# Side-chain chemistry of an antibody Fv against a Pseudomonas DUF2591 protein

The site on this Pseudomonas DUF2591 domain-containing protein poses a mixed chemical problem. Acidic and basic side chains lie among exposed backbone groups and small nonpolar patches, so a binder must replace the hydrogen bonds to water that it displaces as it packs. All structures and binding effects described here are computed, not measured.

Target sequence: MIELETAALEGEPLGWAVGIALGLHLEVAPPEYGNCWRTFARYRYIATERIARYNPHEDWALGGPVSEMLELSTGPAEWDRDGKCVLRRAQAKGTDVCFEHASQLVASMRAVVYARLGRTVLVPKELC

Starting Fv: VH: QVQLQQSGPELVKPGVSVKISCKASGYTFTDYIMYWVKQRPGQGLEWIGWIDIYLGTTKYNEKFKGKATLTADTSSSTASMQLSSLTSEDSAVYFCARSYDFAGDYWGQGTSVTVSS VL: DIVLTQSPASLAVSLGQRATISCRASESLTDNGKISLNWYQQKPGQPPKLLIYRASNLESGIPARFSGSGSRTDFTLTINPVEADDVATYYCQQTYKRPFTFGSGTKLEIK

A model of the two together, with the target as the first chain:
């Protein structure tokens, strides 16, 4: 486990931190068939359990519901000279910091981690 | 190299108003709340309130409502506090501070206000 | 308002020794595992400088001889070993409820 700044999280470390912030049971899978270390969530039901890829930082189906649950303020922040949005912002309700990134999901997931875990988070070194 | 540069000392008579400025550099001004703190000589620190720079909204310590008015100008990256109807009780050093996890992680150098007849 | 009571009001410590400063809150500052207490150092003529956030986390650039501990209502700042550069006044601050409040301060001197 290593300590990372929430404002610098991206990729698999960010996905992991979101899962921790939500209280999910997480596992890391070692490199296989060209894949790097990756985060999976284990979901338990009365008679079954499921293991699924957990990448809310890049999968809207995972990150979108989380963003809505924490009532994030989101949107464009900066445009280039051609009018294309190049930075997006996100801020969780009741927090004092807005996060910016080219990806709306990354900015939003950083805001989730910040709201639940604060300025820093512990992440498995394998994901880094 | 986050820096908050405050305006210079003020020596004023009772009953007037003053405006203290706080110019930010080295970070995205609109991404952080700015709060203000009063310190009387040889005494502790009092939180005055904050301004959310992006939204333009404010929250005040009830003790300072009607005394302090917080504003910001995003085009100049400057937060300001106006103190009205000054009395000797307002003689103090005033600080701006950037909020990070609601702690003041960077502070201005302080602005001394002296109210004398 | 949440009142923070610091003790002692002043202390003198020999170089190389341990200094211990207390801060007691009038209500719990711990909510859902989050502790909303910070420590600052202030030298004469300077603004406060953040040392410790969330009771025990060392701010970037602060020497490891500073540490914080505590939960709920009782908190401690420890300086070990004390160096000459540590002559200052130390304040705790709560950010659990508005208005945010500070302790009355503890003045550290070298004896």
């Amino acid at each position: 486990m290593i300590e990372l700044e929430t404002a610098a999280l991206e990729g698999e470390p960010l996905g992991w931190a979101v899962g921790i912030a939500l209280g999910l049971h997480l596992e890391v899978a070692p490199p296989e068939y060209g894949n790097c270390w990756r985060t999976f969530a284990r979901y338990r039901y009365i008679a079954t359990e499921r293991i699924a890829r957990y990448n809310p930082h890049e999968d809207w189906a995972l990150g979108g519901p989380v963003s809505e649950m924490l009532e994030l303020s989101t949107g464009p922040a900066e445009w280039d000279r051609d009018g294309k949005c190049v930075l997006r912002r996100a801020q969780a309700k009741g927090t004092d910091v807005c996060f910016e990134h080219a990806s709306q999901l990354v900015a939003s997931m950083r805001a989730v981690v910040y709201a639940r875990l604060g300025r820093t988070v512990l992440v498995p070194k394998e994901l880094c | 190299q986050v820096q908050l540069q405050q305006s210079g000392p003020e020596l004023v008579k009772p009953g007037v108003s003053v405006k203290i400025s706080c110019k930010a550099s080295g970070y995205t001004f609109t991404d952080y709340i700015m709060y203000w703190v009063k310190q009387r000589p040889g005494q502790g620190l009092e939180w005055i309130g904050w301004i959310d720079i992006y939204l333009g909204t404010t929250k005040y310590n009830e003790k300072f409502k009607g005394k302090a008015t917080l504003t910001a100008d995003t085009s100049s990256s400057t937060a300001s506090m106006q103190l009205s109807s000054l009395t000797s009780e307002d003689s103090a050093v005033y600080f701006c501070a950037r909020s990070y996890d609601f702690a003041g992680d960077y502070w201005g150098q302080g602005t001394s206000v002296t109210v004398s007849s | 308002d949440i009142v923070l009571t610091q003790s002692p009001a002043s202390l003198a410590v020999s170089l190389g020794q341990r200094a211990t400063i207390s801060c007691r809150a009038s209500e719990s500052l711990t909510d859902n595992g989050k502790i909303s207490l910070n420590w600052y150092q202030q030298k004469p003529g300077q603004p406060p400088k953040l040392l410790i956030y969330r009771a025990s986390n060392l701010e970037s650039g602060i020497p490891a001889r500073f540490s914080g501990s505590g939960s709920r209502t009782d908190f401690t700042l420890t300086i070990n070993p004390v160096e000459a550069d540590d002559v200052a006044t130390y304040y705790c601050q709560q950010t659990y409820k508005r208005p945010f409040t500070f302790g009355s301060g503890t003045k550290l001197e070298i004896k």

Numbering is sequential along each chain. Initially, the heavy-chain CDR-H1 and CDR-H3 loops converge on target Asp96, while light-chain Tyr53 and Glu59 meet target Arg119. This design is the first running best.

## Trial 1. Heavy-chain D31N, D52N and Y54W

Heavy-chain Asp31 pairs its backbone with target Cys98 but lies near the like charge of target Glu100. In CDR-H2, Asp52 grazes target Gln91 and Tyr54 rests against target Arg89.

The variant outperforms the start in silico and becomes the running best. Heavy-chain Asn31 and Asn52 hydrogen-bond to target Glu100 and Gln91, respectively. Heavy-chain Trp54 spreads across target Ser73, Thr74, Arg89, Ala90, Gln91 and Cys98, and its neighbour Leu55 reaches Ser73. Charge relief and broader packing plausibly both contribute.

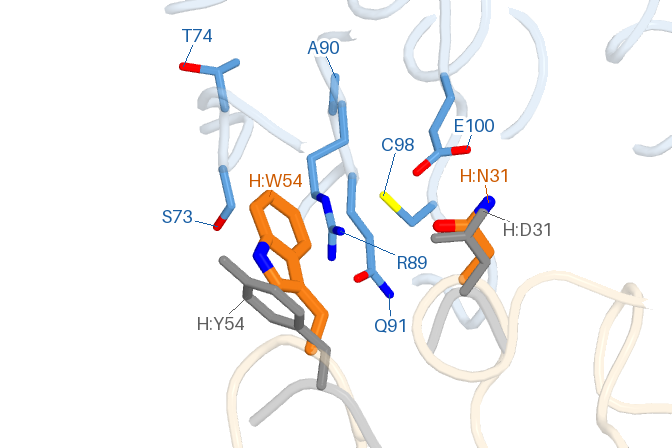
Heavy-chain D31N and Y54W near target Ser73, Arg89, Gln91, Cys98 and Glu100, with old side chains gray, new ones orange and target residues blue. Only one of the repeated predictions is pictured each time, with dashes for its possible hydrogen bonds; a bond that most other predictions lack is treated as absent in the text.

## Trial 2. Heavy-chain T28L, Y32W, N52K and D101M

Heavy-chain Thr28 skims target Glu100, Tyr32 contacts target Val97, and Asn52 bonds to target Gln91. Heavy-chain Asp101 makes backbone hydrogen bonds to target Asp96 and Tyr114 and lies against Arg119.

Predicted binding is much weaker, and the mutations are dropped. No reliable pose emerges, so contacts cannot identify the cause.

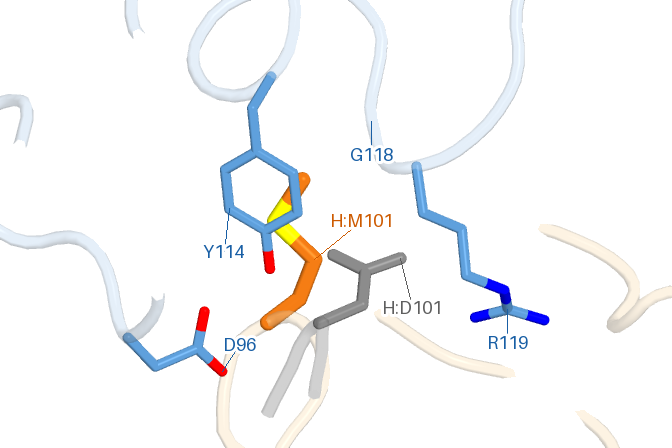
Heavy-chain D101M with target Asp96, Tyr114, Gly118 and Arg119.

## Trial 3. Heavy-chain Y100Q

In CDR-H3, Tyr100 lies against target Val97, Tyr114 and Arg119, with a backbone hydrogen bond to target Asp96.

The mutant underperforms the running best in silico and is set aside. Glutamine preserves the Asp96 and Arg119 contacts but loses Val97 and Tyr114, suggesting that the aromatic ring covers this nonpolar patch better.

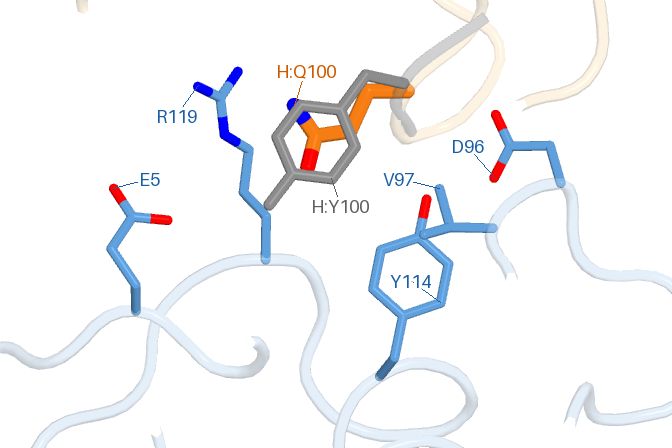
Heavy-chain Y100Q with target Asp96, Val97, Tyr114 and Arg119.

## Trial 4. Heavy-chain N31T and Y32L, light-chain R54I

Heavy-chain Asn31 hydrogen-bonds to target Cys98 and Glu100, and Tyr32 covers target Val97. Light-chain Arg54, in CDR-L2, only brushes target Leu117 and Gly118.

The running best stands, as this combination underperforms it by a wide margin in silico. The variant cannot be placed with confidence. Disruption of CDR-H1 is possible, but no mutation is isolated.

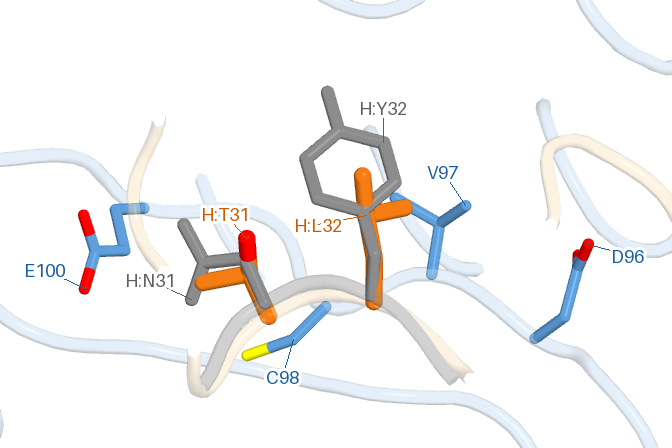
Heavy-chain N31T and Y32L laid onto the earlier pose, beside target Asp96, Val97, Cys98 and Glu100.

## Trial 5. Heavy-chain N31D, I33G, W54Y and Y100E

Heavy-chain Asn31 and Ile33 pair with the backbone of target Cys98 and Asp96. Heavy-chain Trp54 covers the strands around target Arg89, and Tyr100 meets target Val97, Tyr114 and Arg119.

Predicted binding is far weaker, and nothing is retained. No dependable complex is modelled. Smaller packing surfaces, a more flexible backbone and added negative charge near target acids could each be responsible.

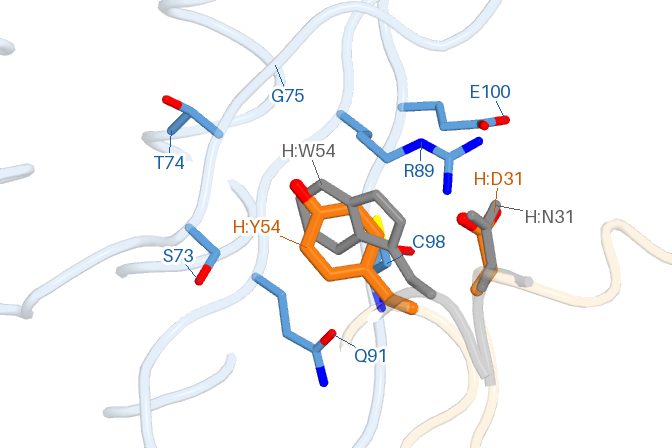
Heavy-chain W54Y and N31D laid onto the earlier pose, beside target Ser73, Arg89, Gln91, Cys98 and Glu100.

## Trial 6. Heavy-chain T30S, I33P and F102L, light-chain E59L

Heavy-chain Thr30 hydrogen-bonds to target Arg89, Ile33 pairs with the target Asp96 backbone, and Phe102 covers target Thr95 and Asp96. Light-chain Glu59 forms a salt bridge with target Arg119.

In silico, the variant greatly underperforms and is discarded. Heavy-chain Ser30 keeps its bond, but Pro33, lacking an amide hydrogen, loses the backbone pairing, and Leu102 leaves target Thr95. The salt bridge disappears, as does the heavy-chain Asn52 bond to target Gln91. These losses probably add up.

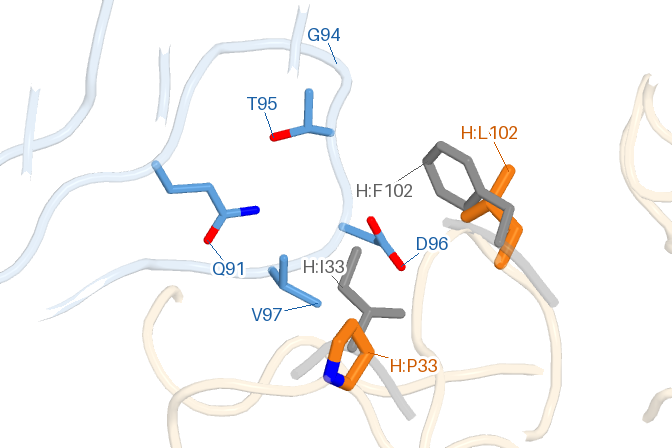
Heavy-chain F102L and I33P with target Gln91, Thr95, Asp96 and Val97.

## Trial 7. Heavy-chain W54L

Heavy-chain Trp54 spans target Ser73, Thr74, Arg89, Ala90, Gln91 and Cys98.

With leucine, predicted binding is weaker, so tryptophan stays. Leucine reaches only Arg89, and heavy-chain Asn52 and Leu55 lose their contacts too. The broad indole appears both to cover the strands and to seat the surrounding loop.

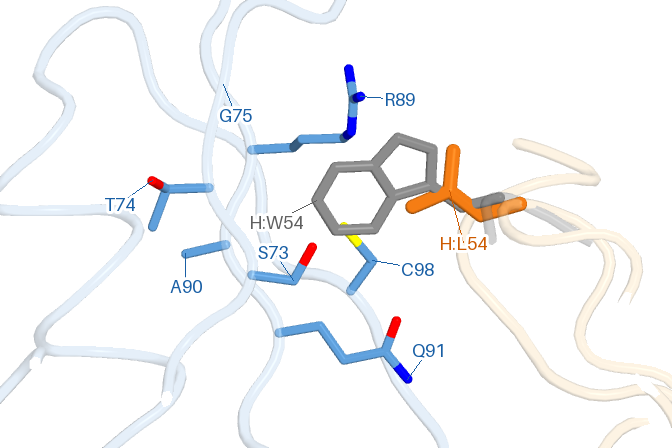
Heavy-chain W54L with target Ser73, Thr74, Arg89, Ala90, Gln91 and Cys98.

## Trial 8. Heavy-chain Y32W, L55F and Y100H

Heavy-chain Tyr32 and Tyr100 share target Val97, with Tyr100 also meeting target Tyr114 and Arg119. Heavy-chain Leu55 touches target Ser73.

Much weaker predicted binding leaves the running best unchanged. The pose is uncertain. Y32W also features in trial 2, which hints at crowding, although other mutations accompany it both times.

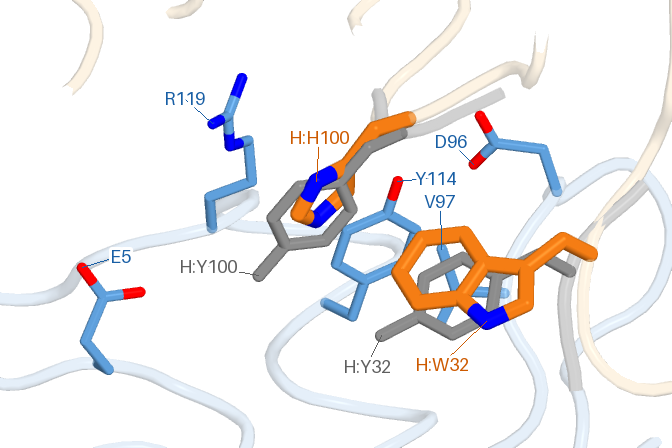
Heavy-chain Y100H and Y32W with target Asp96, Val97, Tyr114 and Arg119.

## Trial 9. Heavy-chain I33S

Heavy-chain Ile33 sets a nonpolar side chain against target Asp96 while their backbones hydrogen-bond.

Serine outperforms isoleucine in silico and joins the running best. The pairing persists, and the hydroxyl adds a bond to the Asp96 backbone, probably suiting this polar loop better. Heavy-chain Asn31 loses its bond to target Glu100, which therefore seems dispensable.

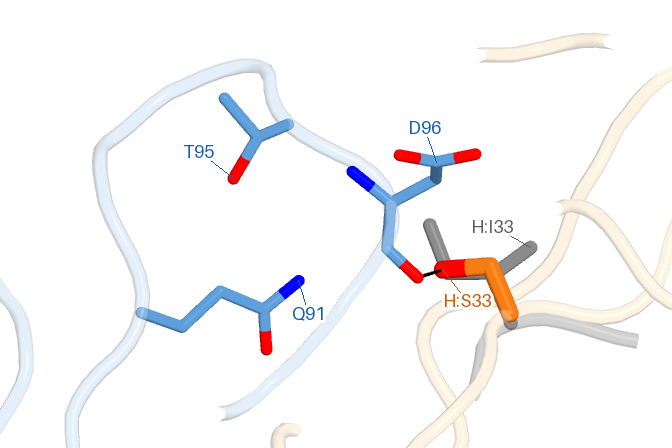
Heavy-chain I33S with target Gln91, Thr95 and Asp96.

## Trial 10. Heavy-chain N31T, S33T and D101P, light-chain Y53I

Heavy-chain Asn31 contacts target Cys98 and Glu100, Ser33 bonds to target Asp96, and Asp101 makes backbone bonds to target Asp96 and Tyr114. Light-chain Tyr53, a framework residue, leans on target Arg119.

The set underperforms in silico and is not kept. Heavy-chain Thr33 preserves serine's bonds, but Thr31 leaves target Glu100 and Pro101 forfeits the backbone bonds. Light-chain Ile53 scarcely reaches Arg119. These losses apparently outweigh gains such as heavy-chain Phe102 meeting target Tyr114.

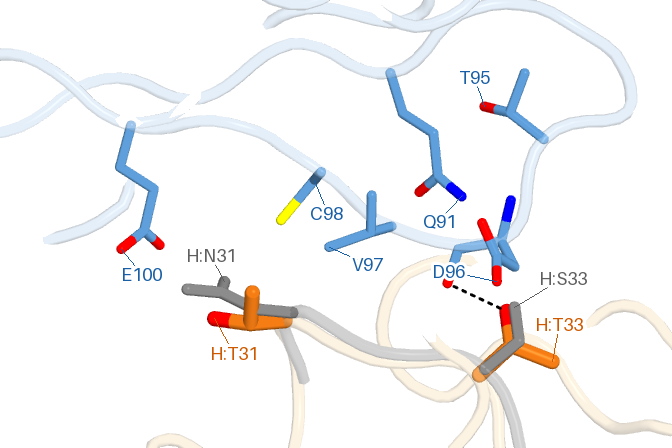
Heavy-chain N31T and S33T with target Gln91, Asp96, Cys98 and Glu100.

## Trial 11. Heavy-chain Y32L and F102L, light-chain Y53D

Heavy-chain Tyr32 contacts target Val97, heavy-chain Phe102 covers target Thr95 and Asp96, and light-chain Tyr53 adjoins target Arg119.

Predicted binding is weaker, and the running best holds. Heavy-chain Leu32 still meets Val97, but Leu102 loses Thr95 and Tyr100 slips off target Tyr114. Light-chain Asp53 gains a salt bridge to Arg119, although light-chain Arg54 now brings a positive charge close by. The new ion pair seemingly cannot repay the lost aromatic packing.

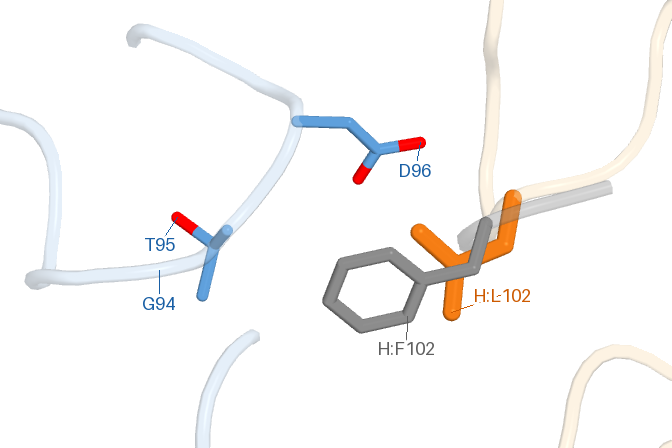
Heavy-chain F102L with target Gly94, Thr95 and Asp96.

## Trial 12. Heavy-chain Y100Q

With heavy-chain Ser33 now present, Tyr100 still contacts target Asp96, Val97, Tyr114 and Arg119.

Glutamine again underperforms in silico and is not adopted. It retains Val97 this time but loses Tyr114, despite heavy-chain Asp101 gaining packing there. Losing Tyr114 from this position is shared with trial 3 and may explain both results.

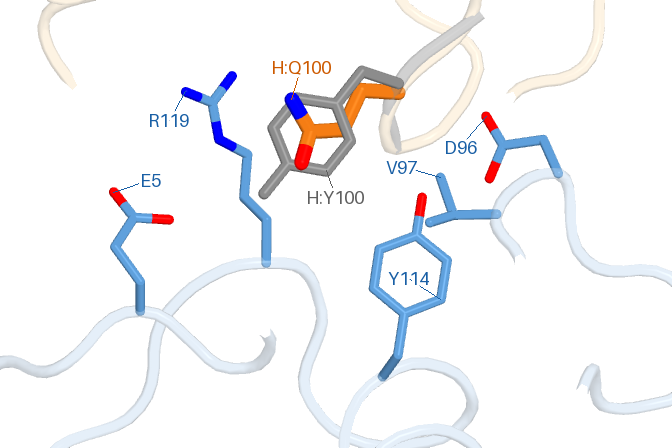
Heavy-chain Y100Q beside target Asp96, Val97, Tyr114 and Arg119.

## Trial 13. Heavy-chain T30I, W50L, Y100Q and D101E

Heavy-chain Thr30 now only grazes target Arg89 and Cys98, and Trp50 skims target Gly94. Heavy-chain Tyr100 and Asp101 both engage target Asp96, Tyr114 and Arg119, with the tyrosine also covering Val97.

Predicted binding is stronger, and all four mutations enter the running best. Heavy-chain Ile30 settles against Arg89, while Leu50 has no stable target contact. Heavy-chain Gln100 loses Val97 but keeps Tyr114. Heavy-chain Glu101 retains the backbone bonds, lies along target Tyr114, Gly118 and Arg119, and adds a bond to the Arg119 backbone. Its longer reach may offset the cost of Y100Q, but no single mutation can be credited.

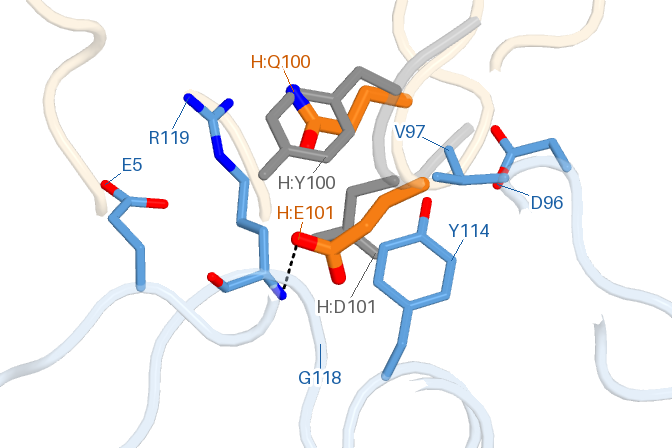
Heavy-chain D101E and Y100Q with target Asp96, Val97, Tyr114, Gly118 and Arg119.

## Trial 14. Heavy-chain N31D

Heavy-chain Asn31 pairs with the target Cys98 backbone and rests against target Glu100.

This lone mutation underperforms severely in silico, so asparagine remains. No trustworthy pose is found. Because shape hardly changes, repulsion from Glu100 is the likely cause, although the starting design accommodates aspartate here and the size of the effect is unexplained.

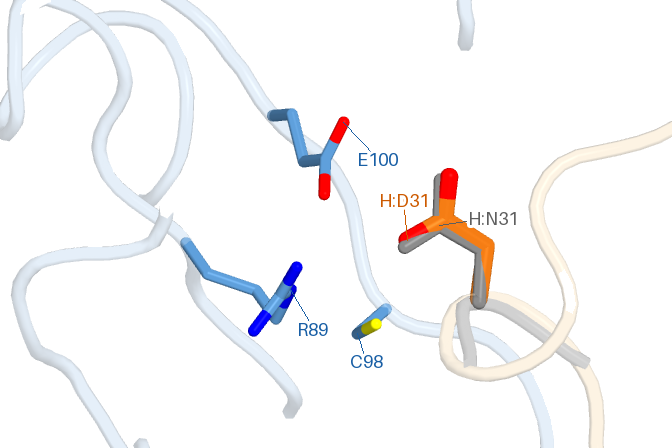
Heavy-chain N31D laid onto the earlier pose, beside target Arg89, Cys98 and Glu100.

## Trial 15. Heavy-chain N31D, W54Y and E101Q

Heavy-chain Asn31 contacts target Cys98 and Glu100, Trp54 covers the target strands, and Glu101 engages target Asp96, Tyr114, Gly118 and Arg119.

Predicted binding is far weaker than for the running best, which is retained. The Fv adopts a different pose: heavy-chain Asp31 moves toward target Thr95, Asp96 and Val97, Tyr54 toward target Ala7, Phe99 and Tyr114, and Gln101 toward target Ser73. The shift suggests that these mutations together undermine the original arrangement.

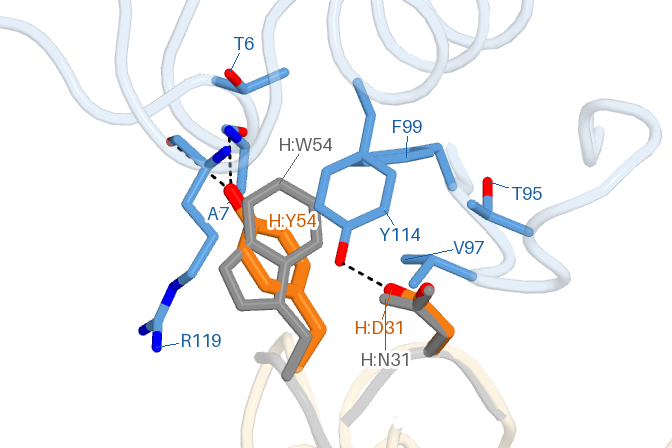
Heavy-chain W54Y and N31D, with the old binder laid onto the new pose, beside target Ala7, Thr95, Val97, Phe99, Tyr114 and Arg119.

## The final design and what the predictions favor

The overall best comes from trial 13 and carries heavy-chain T30I, D31N, I33S, W50L, D52N, Y54W, Y100Q and D101E. Its predicted binding is far stronger than the start's, and its interface is modelled with confidence.

Final Fv: VH: QVQLQQSGPELVKPGVSVKISCKASGYTFINYSMYWVKQRPGQGLEWIGLINIWLGTTKYNEKFKGKATLTADTSSSTASMQLSSLTSEDSAVYFCARSQEFAGDYWGQGTSVTVSS VL: DIVLTQSPASLAVSLGQRATISCRASESLTDNGKISLNWYQQKPGQPPKLLIYRASNLESGIPARFSGSGSRTDFTLTINPVEADDVATYYCQQTYKRPFTFGSGTKLEIK

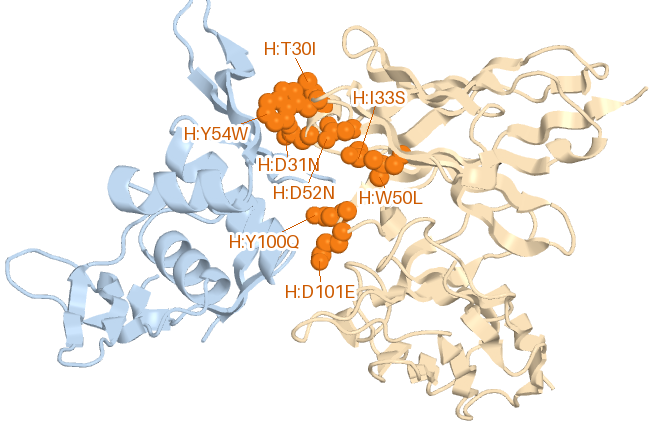
The final complex, with the target pale blue, the binder pale orange and side chains that differ from the start as orange spheres.

The predictions favor an interface centred on target Asp96, held by hydrogen bonds from heavy-chain positions 33 and 99 to 102. On the heavy chain, they prefer a small hydroxyl at 33, a neutral amide at 31 beside target Glu100, and tryptophan at 54 across the strands. Tyrosine is preferred to glutamine at heavy-chain 100 when changed alone, although glutamine is tolerated in the combination containing Glu101.

Evidence from grouped mutations, which is less direct, supports heavy-chain Asn52 and Glu101, the rings of heavy-chain Tyr32 and Phe102, and light-chain Tyr53 and Glu59 around target Arg119. The predictions disfavor negative charge at heavy-chain 31, smaller side chains at heavy-chain 54, and probably proline at heavy-chain 33 or 101, where the backbone itself bonds to the target.